User: The target is a bacterial protein with a limiting CO2-inducible protein B/C beta carbonic anhydrase domain: MKKTYAAFKSHGFHDNNTIAATCICRDEISQSLRSVIKHMWGEAFNLSSLAGMFTAGKTGLKAAMHHAPVVDGKERYIFYAIPHIAIEADGRLGICCREGREEESTACGALNAFQKEMASGKLDLTLHGDDMEQSLLKTRLLRDIPYGHVPDLLELTKITQAAIQADIEHILEAVIQKDKCDYGLAAGIQVHGPKANYVWPAACYVVVNGEKIELNI

The starting design is a 66-residue minibinder: SLNVTLEEVEARIHSMTMEEILTLIVRVRLRIDELEAEGGGNEEEIERLERILEVLESRFRYVLRN

Folding the sequences together gives this model.
């Protein structure tokens, strides 16, 4: 995260002129990453639900944008799209041990449940009002999965990262005033290893004065 | 102990799945940590594993971006 932050700073994004916004899973094992981002930028708006899915939409994004400072005639935003997955030393995807618990746990639990449902061949796409976030997650991600394909959990996590990024980008195209707003995006996958957490970048870029600049981090 | 060689990794790397690459990254990183915890005397083996790790991580980053 430090290299990404330094790259954003070299393009004019500082904690006193920028609002950070995160699509990072609600799971407590992921929340240390959100805390680091909040520390780096001073403030971070949560745009997501389970698995980091972008559910805030156009209205939610505009509400976050209302808090942006205007410095030198510009509003500045940094977006993070970082779903998560655990892996054990023996290679089991989605399995972790949490501090203070005896039994094995899952991460990401929502993606693991969806993956197992697809693998079972009995996928329930009913919109359940008492389980709305999971219902919407399944519907959204299924659009990006080829017919007849059942991804493993790591592939599904990558599909999720791409979906979150695409949904953020789509809404930004609808609401951003290119001559008054600069922004950056950092997307990747947080991997919870047996002894350490890692963030693997998938995309990192800025849009400054309407010009997209890829950051090779 | 971890017996994989750089030559084996280089020969297989383009046919490995994302899961296989990540699993091996985790195993290599764990092995390096074990060797460092033993103190001195493992510098050559750590260097060998670090070269393997570089190939794996470079490929994993590429697959995630493409």
């Amino acid at each position: 995260m430090k290299k990404t932050y330094a790259a954003f700073k070299s393009h004019g994004f500082h904690d006193n002129n920028t609002i950070a916004a995160t699509c990072i899973c609600r799971d407590e094992i992921s929340q240390s990453l959100r805390s680091v981002i909040k520390h780096m930028w001073g403030e971070a708006f949560n745009l997501s639900s389970l698995a980091g899915m972008f559910t805030a939409g156009k209205t939610g994004l505009k509400a976050a944008m209302h808090h942006a400072p205007v410095v030198d005639g510009k509003e500045r935003y940094i977006f993070y799209a970082i779903p998560h997955i655990a892996i054990e030393a023996d290679g089991r995807l989605g399995i972790c041990c949490r501090e203070g618990r005896e039994e094995e746990s899952t991460a990401c639990g929502a993606l693991n449940a969806f993956q197992k449902e697809m693998a079972s061949g009995k996928l329930d796409l009913t919109l359940h009002g008492d389980d709305m976030e999971q219902s919407l997650l399944k519907t959204r991600l299924l659009r990006d999965i080829p017919y007849g394909h059942v991804p493993d959990l790591l592939e599904l996590t990558k599909i999720t990262q791409a979906a979150i990024q695409a949904d953020i980008e789509h809404i930004l195209e609808a609401v951003i005033q290119k001559d008054k707003c600069d922004y950056g995006l950092a997307a990747g996958i947080q991997v919870h290893g047996p002894k350490a957490n890692y963030v693997w970048p998938a995309a990192c870029y800025v849009v400054v004065n309407g010009e997209k600049i890829e950051l090779n981090i | 102990s971890l017996n994989v060689t750089l030559e084996e990794v280089e020969a297989r790397i383009h046919s490995m799945t994302m899961e296989e690459i990540l699993t091996l990254i985790v195993r290599v990183r764990l092995r390096i940590d074990e060797l460092e915890a033993e103190g001195g005397g493992n510098e050559e083996e750590i260097e060998r594993l670090e070269r393997i790790l570089e190939v794996l991580e470079s490929r994993f980053r590429y697959v995630l971006r493409n």

Where does it sit?

Advisor: Its second and third helices cover a largely nonpolar site, including the target's strand residues I87, V191, Y198 and W200, helix residues L154 and K158, and nearby loops. The structures are modeled, so every effect on binding is a prediction rather than a measurement.

User: What happens with E19->L/V26->K/R29->E/L30->D?

Advisor: These are all on binder helix 2, where E19 touches target L93, V26 meets P194, R29 meets Y198, and L30 lies against A89, P194 and K195. The design scores far below the start, with no reliable placement. Putting charges at two nonpolar contacts may be responsible, though the four swaps are not separated here.

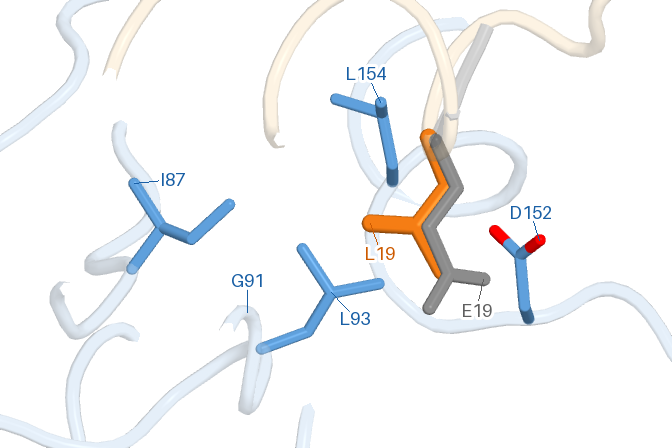
E19->L is overlaid on the earlier pose near target L93 and D152, with the old side chain gray, the new one orange and target residues blue. Dashes in these pictures mark polar contacts in a single prediction; only those that persist from model to model count as bonds in the text.

User: And L30->D alone?

Advisor: This replaces the leucine resting on target A89, P194 and K195. Predicted affinity decreases sharply from the start, and the binding arrangement becomes uncertain. Aspartate probably covers the proline ring poorly and is costly to remove from water.

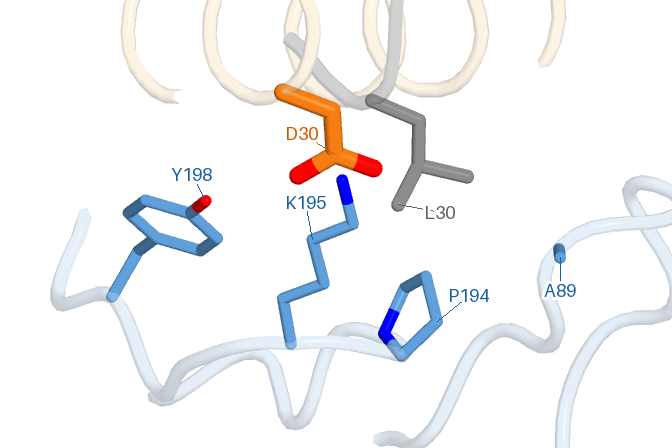
L30->D is shown beside target A89, P194 and K195.

User: What about R61->K on helix 3?

Advisor: Binder R61 only grazes target W200, P201 and I217. The design scores about level with the start, which stays in place. The lysine contacts P201 and hydrogen-bonds to the I217 backbone, while binder L64 gains target I189, but these added contacts bring no clear benefit.

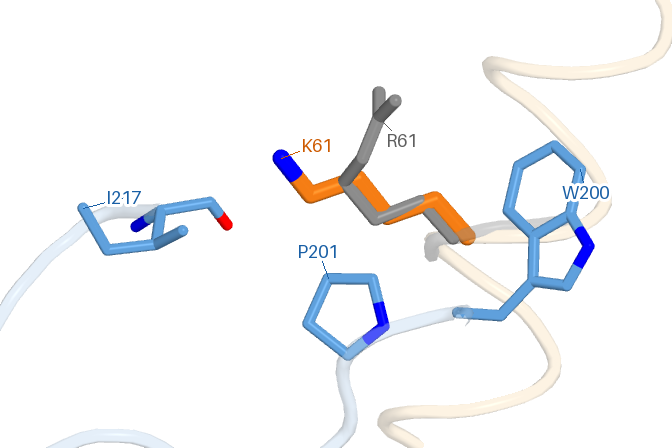
R61->K appears with target W200, P201 and I217.

User: How does R27->M/R29->L/F60->V/R65->F fare?

Advisor: Binder R27 brushes target A89, R29 meets Y198, F60 rests on L154 and W200, and R65 touches A202 and hydrogen-bonds to the I217 backbone. The calculation strongly disfavors this design against the start and cannot place it convincingly. Losing the ring at 60 or the side-chain hydrogen bond at 65 could matter, but neither is isolated.

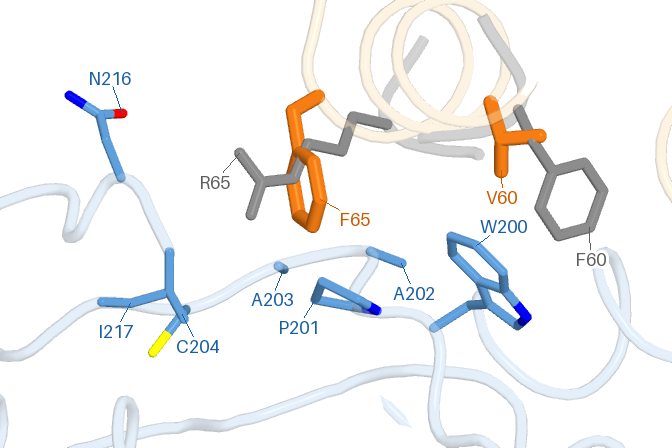
R65->F and F60->V are overlaid on the earlier pose near target W200, A202 and I217.

User: What does E19->K do?

Advisor: Binder E19 touches target L93 and sits close to D152, another negative charge. Predicted affinity increases greatly, making this the best design so far and the base for the next swaps. K19 contacts target G91 and L93. Elsewhere, binder R27 settles against A89 as L30 leaves it, and R61 settles against P201. No salt bridge to D152 appears, so relief of charge repulsion is the likely explanation.

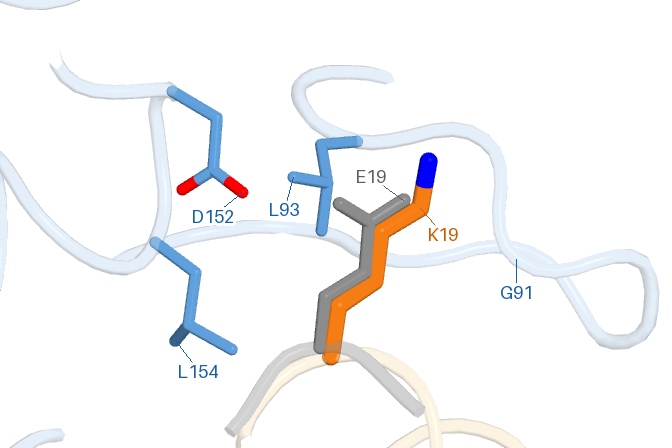
E19->K is shown with target G91, L93 and D152.

User: From there, what about M18->Y/K19->M/I25->M/R27->M?

Advisor: Binder M18 lies against target L154, E155 and K158, K19 against G91 and L93, I25 against W200, and R27 against A89. By the model, this design is much less likely to bind than the best design so far. No dependable complex emerges. Tyrosine might crowd the target helix, but any of the swaps could contribute.

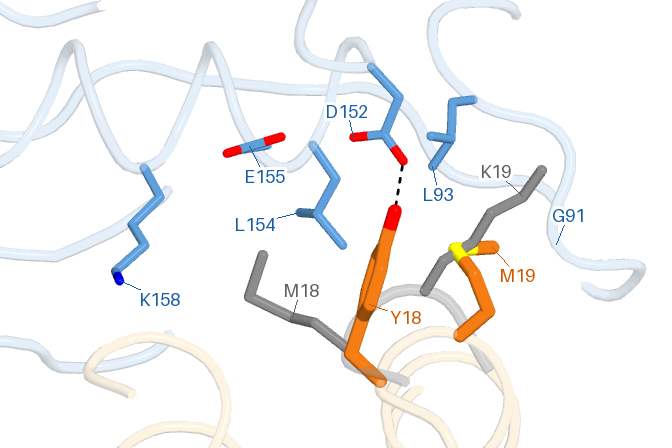
K19->M and M18->Y appear near target L93, L154, E155 and K158.

User: And M18->Q/R27->D/R29->K/L30->M?

Advisor: Binder M18 meets the target helix around L154, R27 meets A89, R29 meets Y198, and L30 covers P194 and K195. This scores far below the best design so far. Its placement is unresolved, so contacts cannot explain the drop, although a more polar residue at 18 and a short acid at 27 might weaken packing.

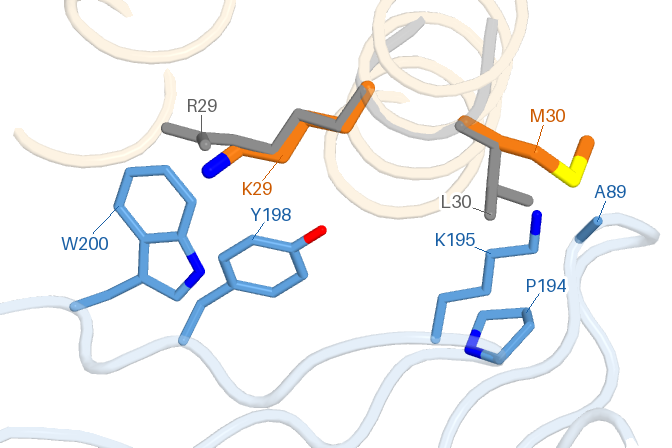
L30->M and R29->K are overlaid on the earlier pose beside target P194, K195 and Y198.

User: What comes of K19->L/R27->M/F60->G/L64->A?

Advisor: Binder K19 touches target G91 and L93, and R27 touches A89. On helix 3, F60 and L64 both contact target W200, with L64 also reaching K158 and I189. The design is heavily disfavored by the calculation, which finds no trustworthy pose. Glycine and alanine plausibly strip nonpolar cover from W200, and glycine can also loosen a helix, though the other swaps may share the blame.

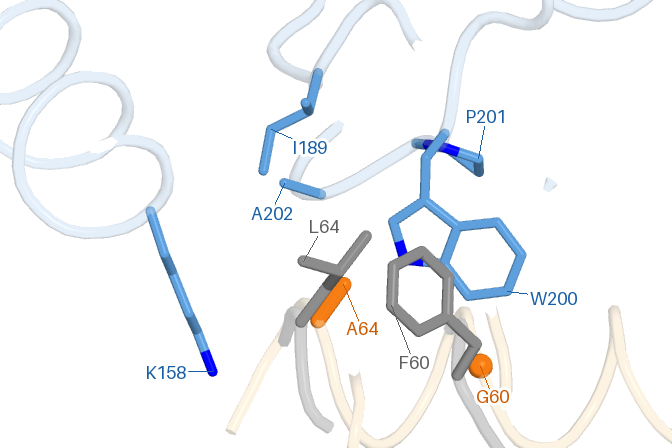
L64->A and F60->G are shown with target K158, I189 and W200.

User: How about K19->T/R29->Y/R61->L/V63->M?

Advisor: Binder K19 contacts target G91 and L93, R29 contacts Y198, R61 contacts P201, and the V63 backbone hydrogen-bonds to K158. This design scores above the best design so far, and all four swaps carry forward.

T19 keeps target L93 and hydrogen-bonds to D152. Y29 stays on Y198, L61 covers both W200 and P201, and M63 keeps the backbone bond. Binder L64 gains target A202 and R65 bonds to the P201 backbone, while M18 loses E155. Better packing around the target's aromatic residues may explain the gain, but no single swap can take the credit.

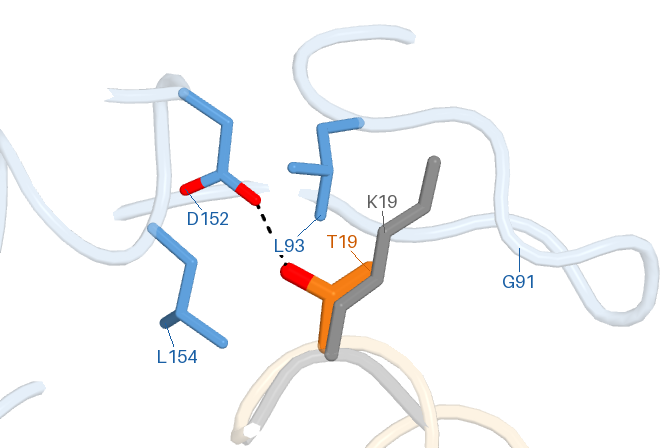
K19->T appears beside target G91, L93 and D152.

User: What does F60->Y change?

Advisor: Binder F60 now sits against target I189 and W200. Predicted affinity decreases steeply, and the model no longer settles on a pose. Tyrosine adds only a hydroxyl, which suggests that this nonpolar spot lacks either the room or a hydrogen-bond partner for it.

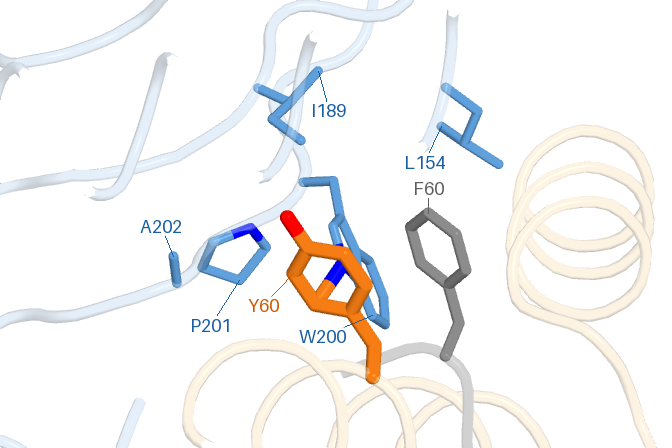
F60->Y is shown among target L154, I189 and W200.

User: And R27->Y?

Advisor: In the best design so far, binder R27 hydrogen-bonds to the backbone of target A89. With the swap, the design is less likely to bind, by the model. Tyrosine makes no lasting target contact, although binder L30 gains A89 and F60 gains L154. Arginine's long, flexible side chain probably suits that loop backbone better than a rigid ring does.

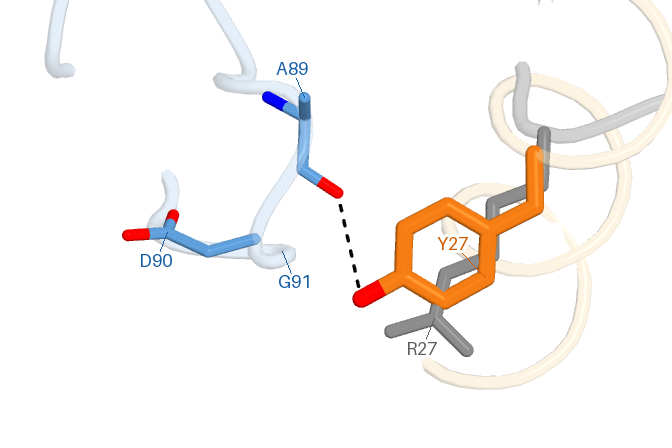
R27->Y appears next to target A89, D90 and G91.

User: What about N66->W at the binder's tip?

Advisor: Binder N66, in a loop, has only glancing contact with target K158. The design scores below the best design so far. Tryptophan likewise just skims K158, so the contacts do not explain the decline.

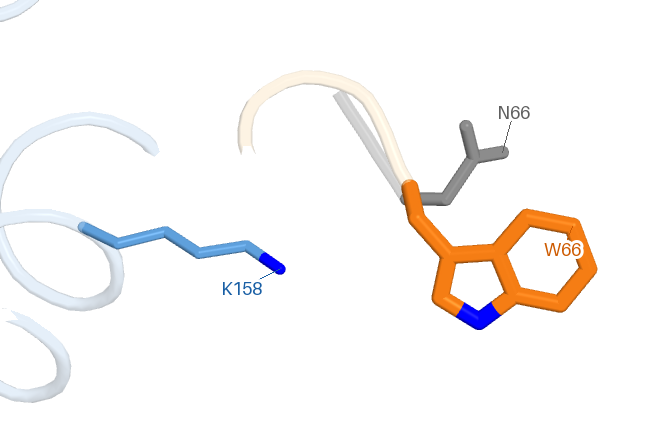
N66->W is shown near target K158.

User: What if lysine returns, with T19->K?

Advisor: Binder T19 touches target L93 and hydrogen-bonds to D152. Predicted affinity is essentially unchanged, and T19 stays. Lysine keeps L93 but lacks the hydrogen bond, so that bond seems dispensable. This also suggests that the earlier four-swap gain comes from somewhere among binder positions 29, 61 and 63.

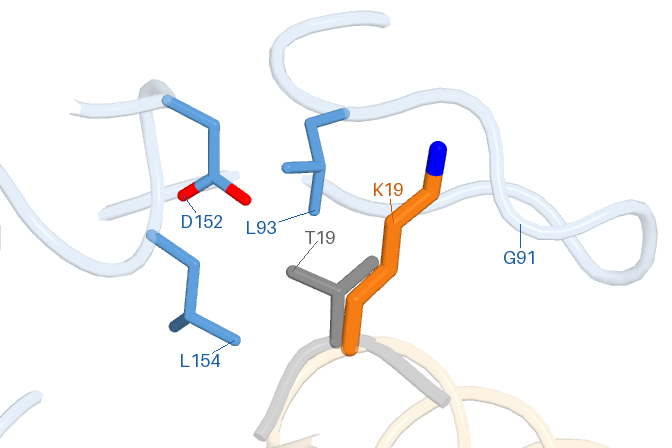
T19->K appears with target L93 and D152.

User: How does L22->I/M63->Q/L64->M/N66->Y compare?

Advisor: Binder L22 nestles among target I87, L154, V191 and W200, while L64 contacts K158, I189, W200 and A202. The M63 backbone bonds to target K158, which N66 brushes. The calculation strongly disfavors this design against the best design so far.

The binder adopts a different pose. I22 meets target V191 and Y198, Q63 meets Y198, M64 forms a backbone hydrogen bond with N197, and Y66 lies along G193 to N197, making hydrogen bonds there. Reshaping the two leucines may undo the original fit, though the swaps cannot be judged individually.

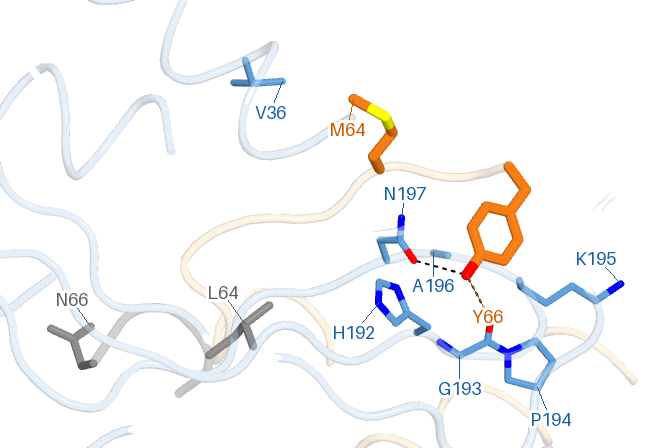
N66->Y and L64->M are shown near target G193 to N197, with the earlier binder overlaid on the variant's pose.

User: And Y29->E/L30->V/F60->L/M63->Q?

Advisor: Binder Y29 rests on target Y198, L30 on P194 and K195, and F60 on I189 and W200, while the M63 backbone bonds to K158. This scores far below the best design so far.

E29 hydrogen-bonds to Y198, Q63 keeps the backbone bond, and binder V26 gains target I87. However, V30 scarcely reaches A89 and P194, L60 keeps only W200, and binder L64 loses K158, I189 and A202. Thinner nonpolar packing across both helices is a likely cause.

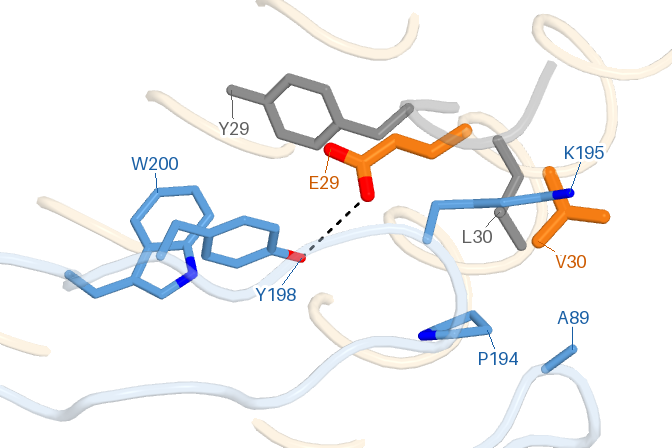
L30->V and Y29->E appear beside target A89, P194 and Y198.

User: Which design comes out best overall?

Advisor: The one carrying E19->T/R29->Y/R61->L/V63->M relative to the start. It scores far above the starting design and has a confidently predicted interface: SLNVTLEEVEARIHSMTMTEILTLIVRVYLRIDELEAEGGGNEEEIERLERILEVLESRFLYMLRN

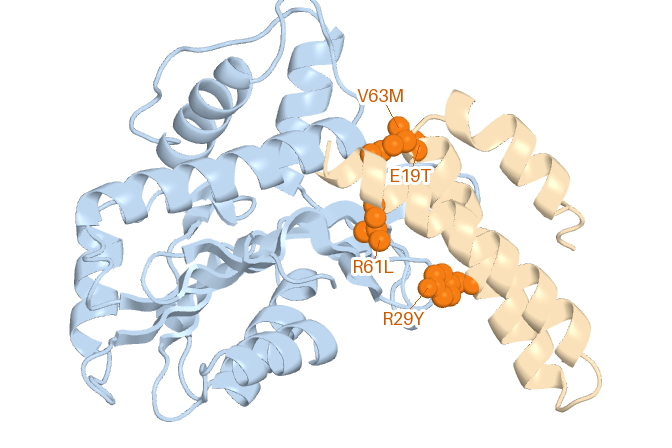
The whole complex shows the target in pale blue and the binder in pale orange, with side chains that differ from the start as orange spheres.

User: What does this target want from a binder?

Advisor: The predictions favor a nonpolar face around target W200, built from binder L22, I25, F60, L61 and L64, with V26 and L30 covering target P194. Single swaps support phenylalanine over tyrosine at 60 and leucine over aspartate at 30. Support for the rest, and for binder Y29 against target Y198, comes from contacts and combined swaps.

Around that face, they favor threonine or lysine at binder position 19, near target D152, and arginine at 27, reaching the A89 backbone. Binder R65 also bonds to the target backbone at P201, A202 and I217, though it is never swapped alone. They disfavor glutamate at 19, aspartate at 30, tyrosine at 27 or 60, tryptophan at 66, and combinations that shrink the central nonpolar side chains.